User: I have a minibinder of 84 residues, designed against a DUF2188 domain-containing protein from Luteimonas.

Target: MSNPTTHIEVQPEHDGGWSVARNRIIDGYFNSLQAANDYASACAQRAKRAGLDVRLLIWPDEPPSDAAA

Starting design: SSEAEEEREDRRFLRHAERELDRSGDPRRAVARIVAALERSNSLRLALNAVRLLARRGLDEGVERVRRFARRAFGIEIEVPRRQ

In silico complex, binder last:
């Protein structure tokens, strides 16, 4: 029996912002990558302190600017 | 807030590292500085920003060093997925 795993994902949104999902449920929206990373890192460390295995997924690209405008 | 100030300091540090990467044909010095800063600060936040920079630049060995640091320091597996 393995420890429960918490998946935390920081991903770009179409509007140029960033979302953080925890176990596939969006838990927050942020207008900057830095804010999303801060939130995700805090969540990850809290889950780790609670004894969960943590996988933290970070997209390397910034979202595209509003090029359609 | 103090979180905003920490974010600015991280950005400033990583901009300096990025400029060194642009100026130098040998990325190893910049990667070593990033890893040393991680070890001093013990900061997951900086690790996430650093791994994004290194991945964007195609510095796979650097990415693995930061992932290894996060595993050792926090027990956290950082993944940098490329989808679509």
């Amino acid at each position: 029996m393995s420890n429960p795993t918490t998946h935390i994902e920081v991903q770009p949104e179409h509007d140029g912002g960033w979302s953080v999902a925890r176990n596939r449920i969006i838990d927050g929206y942020f207008n900057s990558l830095q804010a999303a990373n801060d939130y995700a890192s805090a969540c990850a460390q809290r889950a780790k302190r609670a004894g969960l295995d943590v996988r933290l997924l970070i997209w390397p690209d910034e979202p595209p600017s509003d090029a359609a405008a | 807030s103090s979180e905003a100030e920490e974010e600015r300091e991280d950005r400033r540090f990583l901009r300096h590292a990025e400029r060194e990467l642009d100026r130098s044909g040998d990325p190893r010095r910049a990667v070593a500085r990033i890893v040393a800063a991680l070890e001093r600060s013990n900061s997951l936040r900086l690790a996430l920003n650093a791994v994004r920079l290194l991945a964007r630049r195609g510095l796979d060995e650097g990415v693995e060093r930061v992932r290894r640091f996060a595993r050792r320091a926090f027990g956290i597996e950082i993944e940098v997925p490329r989808r679509q």

How does the design sit on the target?

Reply: All the structures and outcomes here come from computation, not measurement. The binder's third helix lies against a target helix, with binder Leu44 on target Ser41 and Gln45, and binder Leu48 among target Asn37, Ser41, Leu56 and Ile58. Binder Arg45 forms a salt bridge with target Asp38, and binder Arg52 reaches target Leu33 and Pro60.

Alongside, binder Glu77 and Glu79 pair backbone to backbone with the target strand at Val54, Leu56 and Ile58. The binder's Ile76 and Pro81 flank this pairing with nonpolar contacts.

User: What happens with Phe69Trp and Arg82Tyr in the binder?

Reply: The variant ranks lower, so the start remains the running best. Binder Phe69, in the fourth helix, has no steady target contact, and loop residue Arg82 only grazes target Trp59. With both replaced, the model cannot place the binder confidently. Such sparse contacts do not explain the loss.

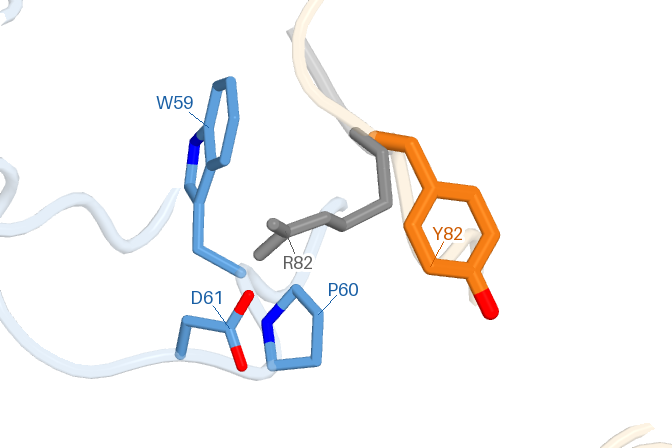
Arg82Tyr, with the old side chain gray, the new one orange, and target Trp59, Pro60 and Asp61 blue. The close-ups each come from a single predicted structure, whose polar contacts are dashed; the text goes by what most predictions agree on, which may be fewer bonds.

User: How about Leu48Ile with Glu79Lys?

Reply: It ranks about level with the start and is not kept. Binder Ile48 meets the same target residues as leucine. On the binder strand, Lys79 puts a like charge beside target Arg55 where there was a salt bridge, but the backbone hydrogen bonds persist. That suggests the salt bridge is dispensable, though the changes could offset each other.

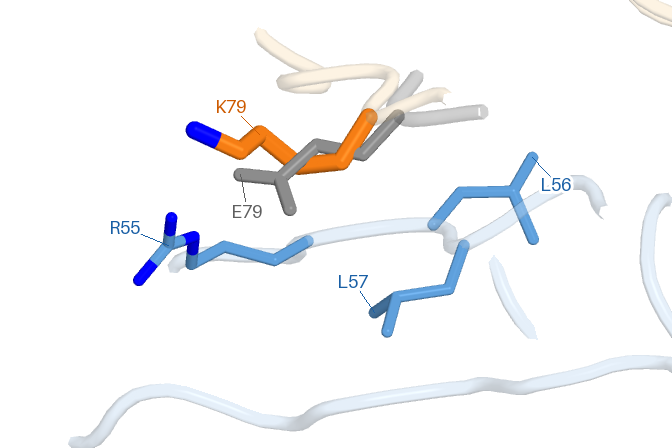
Glu79Lys beside target Arg55, Leu56 and Leu57.

User: And Leu48Met?

Reply: This change is predicted to stabilize the complex greatly, and the variant becomes the running best. Methionine touches target Asn37, Ser41, Leu56 and Ile58, just as leucine does. Elsewhere, binder Arg52 gains contact with target Asp61, and binder Ile78 with target Leu56. A flexible, unbranched side chain may fit between the target's helix and strand more comfortably than leucine or isoleucine, letting its neighbours settle.

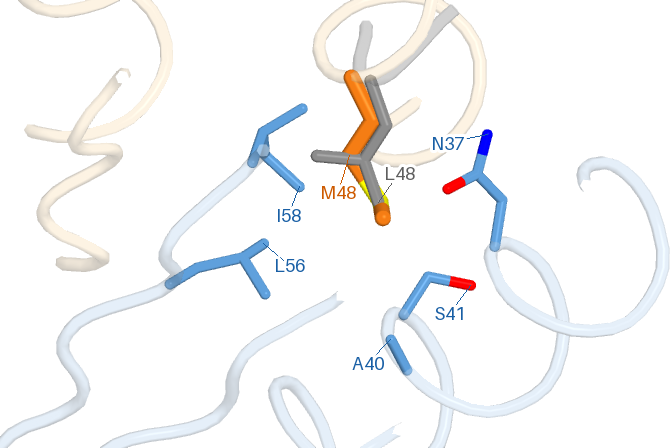
Leu48Met among target Asn37, Ser41, Leu56 and Ile58.

User: What do Met48Arg and Pro81Arg do together?

Reply: They make the design far less likely to bind, by the model, and are dropped. Binder Met48 lies against target Leu56 and Ile58, and binder Pro81 against target Trp59, but with the arginines no reliable arrangement emerges. Putting charge on these nonpolar surfaces is probably costly, though neither change can be singled out.

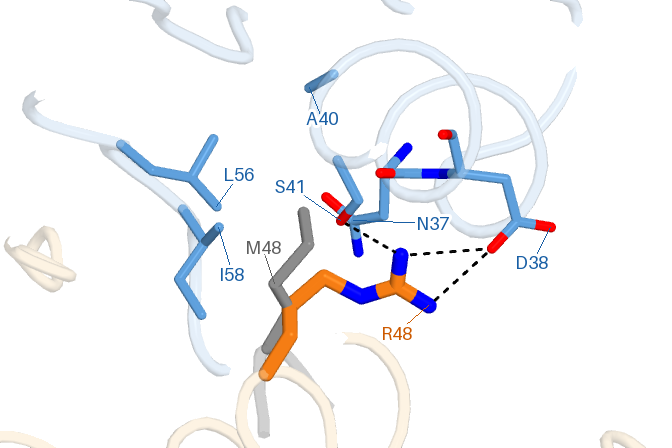
Met48Arg with target Asn37, Asp38, Ser41, Leu56 and Ile58.

User: What about Leu44Arg?

Reply: It ranks far below the running best. Binder Leu44 rests on target Ser41, Gln45 and Leu56, whereas the arginine variant has no convincing docked position. The site probably has trouble accommodating a long, charged side chain in place of a compact hydrophobic one.

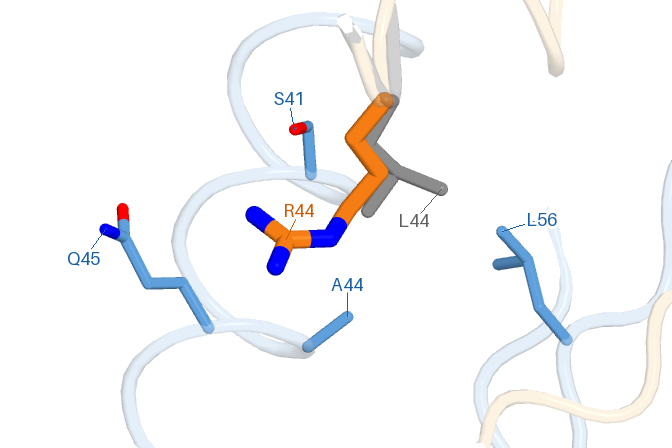
Leu44Arg near target Ser41, Ala44, Gln45 and Leu56.

User: How does Glu7Asn fare with Glu77Leu?

Reply: Predicted stability is about the same, so neither is carried forward. In the binder's first helix, Asn7 keeps the contact with target Gln34 and replaces a like-charge approach to target Asp38 with a hydrogen bond. That looks helpful, yet brings no net gain. Binder Leu77 preserves glutamate's backbone bonds to target Val54 and Leu56 and still leans on target Arg55.

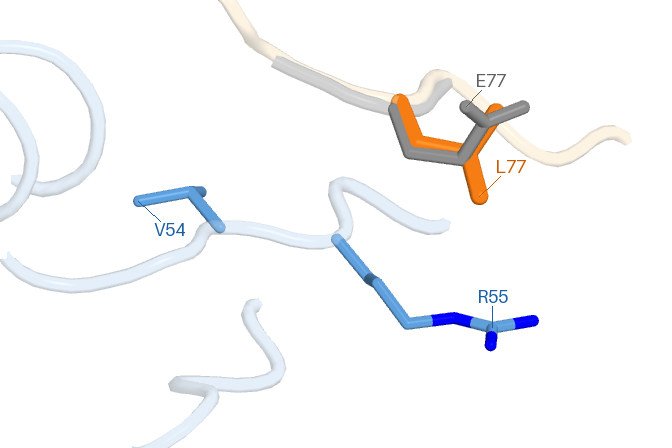
Glu77Leu next to target Val54 and Arg55.

User: And Glu6Arg?

Reply: The ranking hardly moves, and the running best stands. Neither glutamate nor arginine at this first-helix position touches the target steadily here, which may be why reversing the charge matters so little.

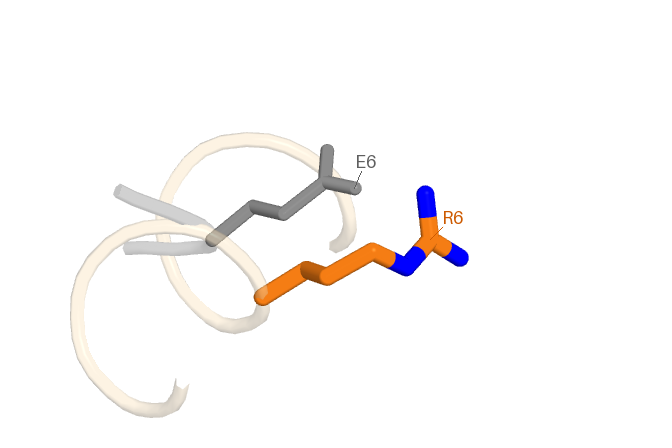
Glu6Arg, with no target residue near enough to draw.

User: What comes of Arg52Lys with Ile76Val?

Reply: The pair is predicted to destabilize the complex severely and is set aside. In the running best, binder Arg52 touches target Leu33, Ile58, Pro60 and Asp61 and hydrogen-bonds to the backbone of target Trp59. Binder Ile76 covers target Ala44, Val54 and Leu56. With both changed, the binder's placement becomes uncertain. Although these swaps look conservative, lysine lacks arginine's broad hydrogen-bonding tip and valine fills less space, and either could be responsible.

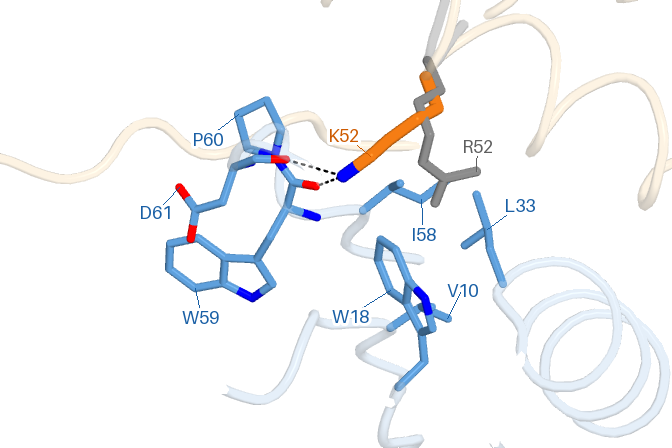
Arg52Lys with target Leu33, Ile58, Trp59, Pro60 and Asp61.

User: What does Leu44Tyr do?

Reply: By the model, this variant is much less likely to bind, so leucine stays. Tyrosine still touches target Ser41 and Gln45 and adds a hydrogen bond to the Ser41 backbone, but it loses target Leu56. The salt bridge from binder Arg45 to target Asp38 also goes, as does binder Met48's contact with target Asn37. The bulky ring may shift the helix, costing more than a hydrogen bond repays.

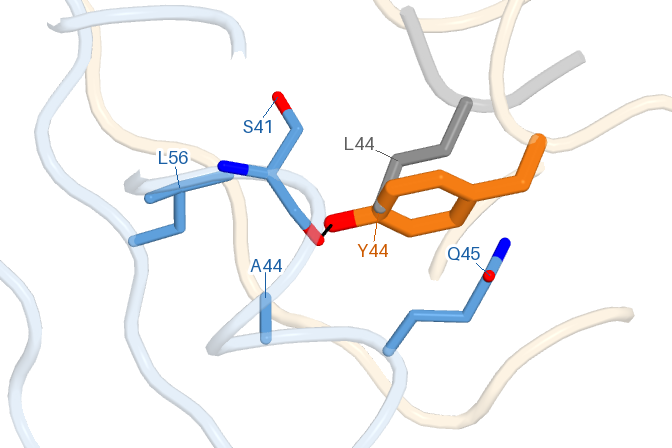
Leu44Tyr beside target Ser41, Ala44, Gln45 and Leu56.

User: How about Glu77Ser?

Reply: It ranks about the same and is not adopted. Serine retains the backbone bonds to target Val54 and Leu56 and the contact with target Arg55. Since glutamate, leucine and serine all do so, this strand position seems to contribute mainly through its backbone.

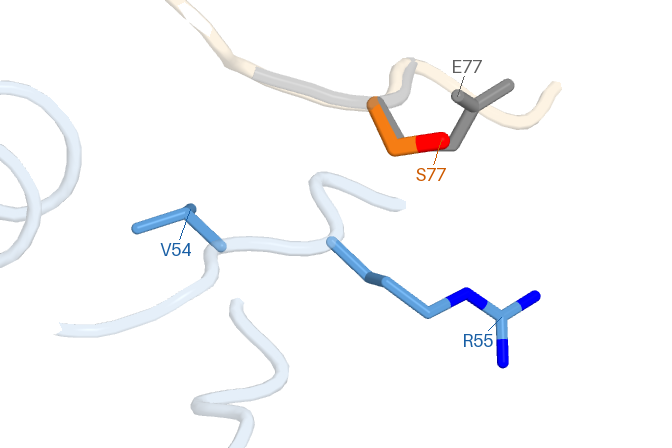
Glu77Ser alongside target Val54 and Arg55.

User: And Met48Phe together with Ile76Phe?

Reply: That variant ranks far lower, leaving the running best in place. Binder Phe48 keeps target Ser41 and Leu56 and picks up Ala44, but gives up Asn37 and Ile58. Binder Phe76 adds target Lys48 to isoleucine's contacts, while binder Leu44 loses target Ser41. The rings may crowd each other, since both touch target Ala44 and Leu56, but their separate effects are unknown.

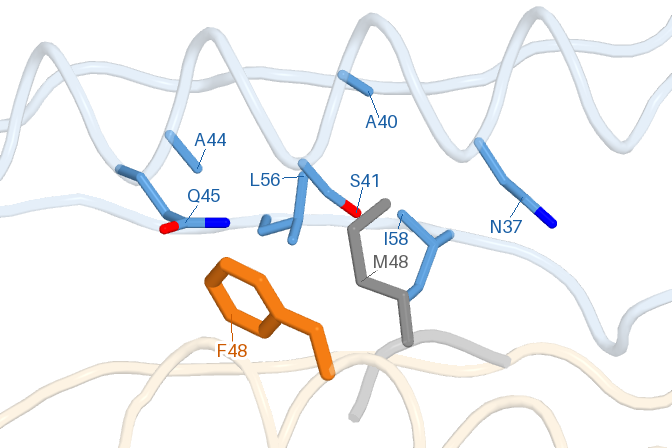
Met48Phe among target Asn37, Ser41, Ala44, Leu56 and Ile58.

User: What happens with Leu44Met?

Reply: It is predicted to destabilize the complex and is not kept. Methionine holds on to target Ser41 and Gln45, but both it and binder Ile76 lose touch with target Leu56. The penalty is milder than for arginine or tyrosine. Still, hydrophobicity alone seems insufficient here, and leucine's branched shape probably matters.

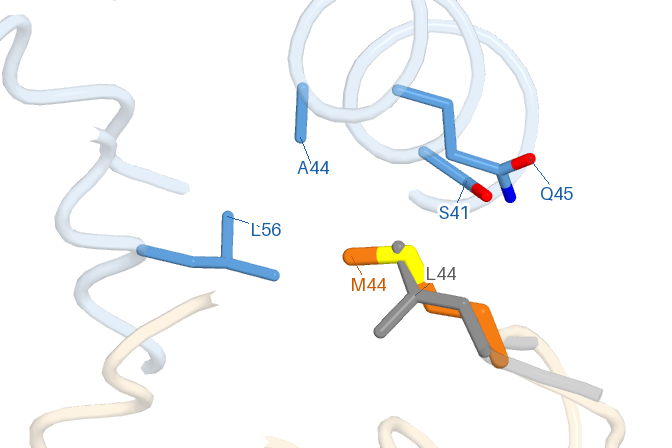
Leu44Met with target Ser41, Ala44, Gln45 and Leu56.

User: What about Arg52Thr?

Reply: This variant ranks higher and becomes the running best, with Met48 retained. Of arginine's partners, threonine keeps only target Leu33. However, binder Ala55 now meets target Pro60, and binder Arg56 lies against target Trp18 and hydrogen-bonds to the Pro60 backbone. A smaller residue may let this end of the third helix approach the target, so one residue's lost contacts can be made up by its neighbours.

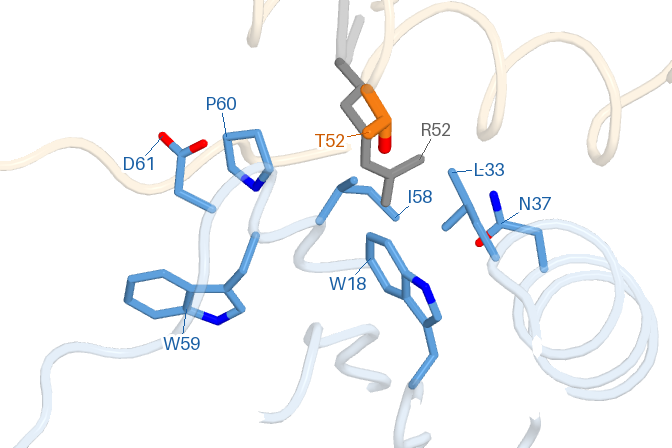
Arg52Thr near target Trp18, Leu33, Ile58 and Pro60.

User: How do Glu6Arg and Glu18Arg fare together?

Reply: The design is more likely to bind, by the model, and both changes join the running best. Binder position 6, previously without a steady contact, now forms a salt bridge with target Asp38, while binder Arg45 loses its own. Binder Glu7 gains a hydrogen bond to target Ser32, and binder Asp10 meets target Gln34. Position 18, also in the binder's first helix, has no steady contact before or after.

A less negative helix may sit more easily near target Asp38. But Glu6Arg alone is neutral in the design that has Arg52, so the gain could depend on Arg18, Thr52 or both.

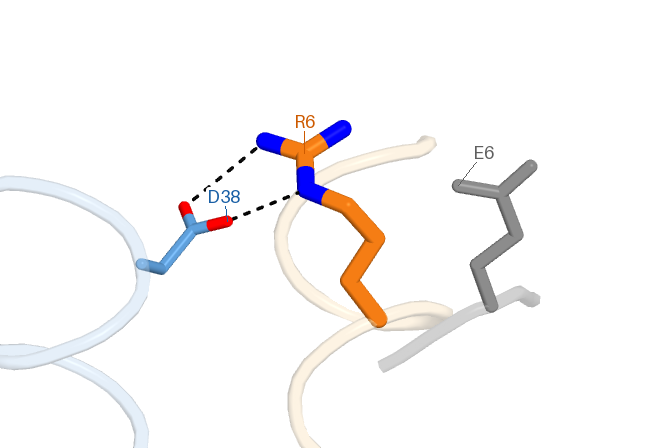
Glu6Arg and target Asp38.

User: What does Pro81Trp do?

Reply: It is predicted to destabilize the complex strongly, so proline stays. Tryptophan keeps this loop's contacts with target Leu57 and Trp59 and adds a backbone hydrogen bond with target Ile58. Across the interface, though, binder Arg6 loses its salt bridge to target Asp38, and binder Glu7 its hydrogen bond to target Ser32. The local adjustment may pull the first helix out of position.

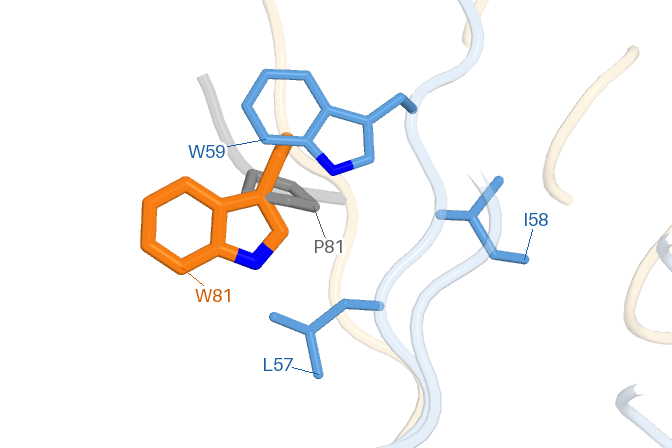
Pro81Trp beside target Leu57, Ile58 and Trp59.

User: And Pro81Leu?

Reply: It also ranks far lower and is discarded. Leucine keeps target Leu57 and Trp59 and gains the same backbone bond as tryptophan, with the same losses at binder Arg6 and Glu7. Because such different side chains behave alike, the likely cause is the removal of proline, whose ring restricts the backbone and leaves no amide hydrogen to donate.

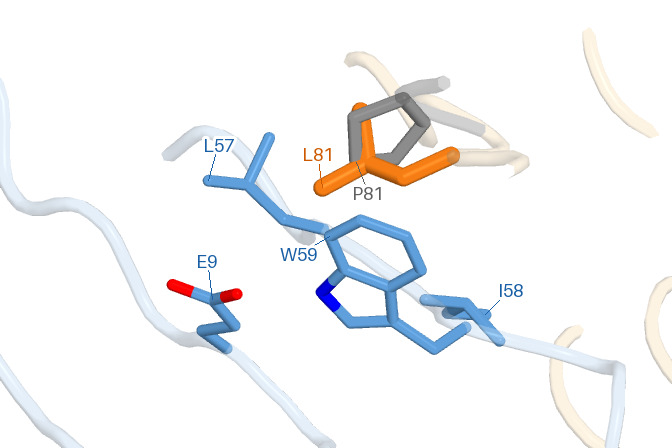
Pro81Leu with target Glu9, Leu57, Ile58 and Trp59.

User: How about Thr52Leu?

Reply: The model finds it about as likely to bind as the running best, so threonine remains. Leucine reaches beyond target Leu33 to Trp18, Ile58 and Pro60. Meanwhile, binder Ala55 loses target Pro60 and binder Arg56 loses target Trp18. The larger side chain appears to take over its neighbours' contacts without a net benefit.

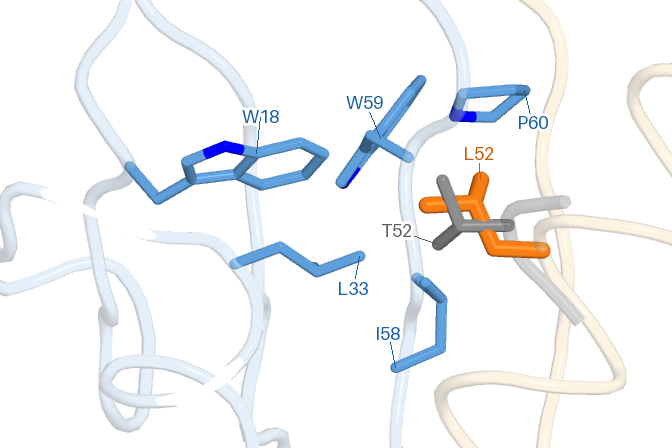
Thr52Leu among target Trp18, Leu33, Ile58 and Pro60.

User: Which design is best overall?

Reply: The one carrying Glu6Arg, Glu18Arg, Leu48Met and Arg52Thr. It ranks far higher than the start, and its interface is predicted with confidence.

Final design: SSEAEREREDRRFLRHARRELDRSGDPRRAVARIVAALERSNSLRLAMNAVTLLARRGLDEGVERVRRFARRAFGIEIEVPRRQ

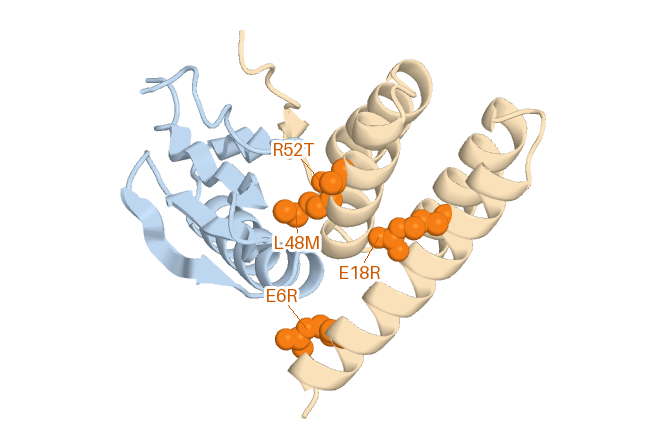
The final complex, with the target pale blue, the binder pale orange, and side chains that differ from the start as orange spheres.

User: So what does this target want from a binder?

Reply: The predictions favor closely fitted nonpolar side chains between the target's helix and strand, around its Ser41, Leu56 and Ile58. That means methionine at binder position 48 and leucine at 44, where arginine, tyrosine and methionine all rank lower. Isoleucine at 76 is worth keeping, and charge or an aromatic ring at 48 is best avoided, although that evidence comes from paired changes.

They also favor a binder strand paired with the target's through the backbone at positions 77 and 79, where the side chains seem to have latitude. Just beyond, position 81 calls for proline against target Leu57 and Trp59. At binder position 52, threonine ranks above arginine and leucine does about as well as threonine. Arginines at 6 and 18 are favored as a pair, with binder Arg6 facing target Asp38. Above all, the predictions argue against enlarging binder residues 44 or 81 for an extra hydrogen bond, since that local gain comes with losses elsewhere in the interface.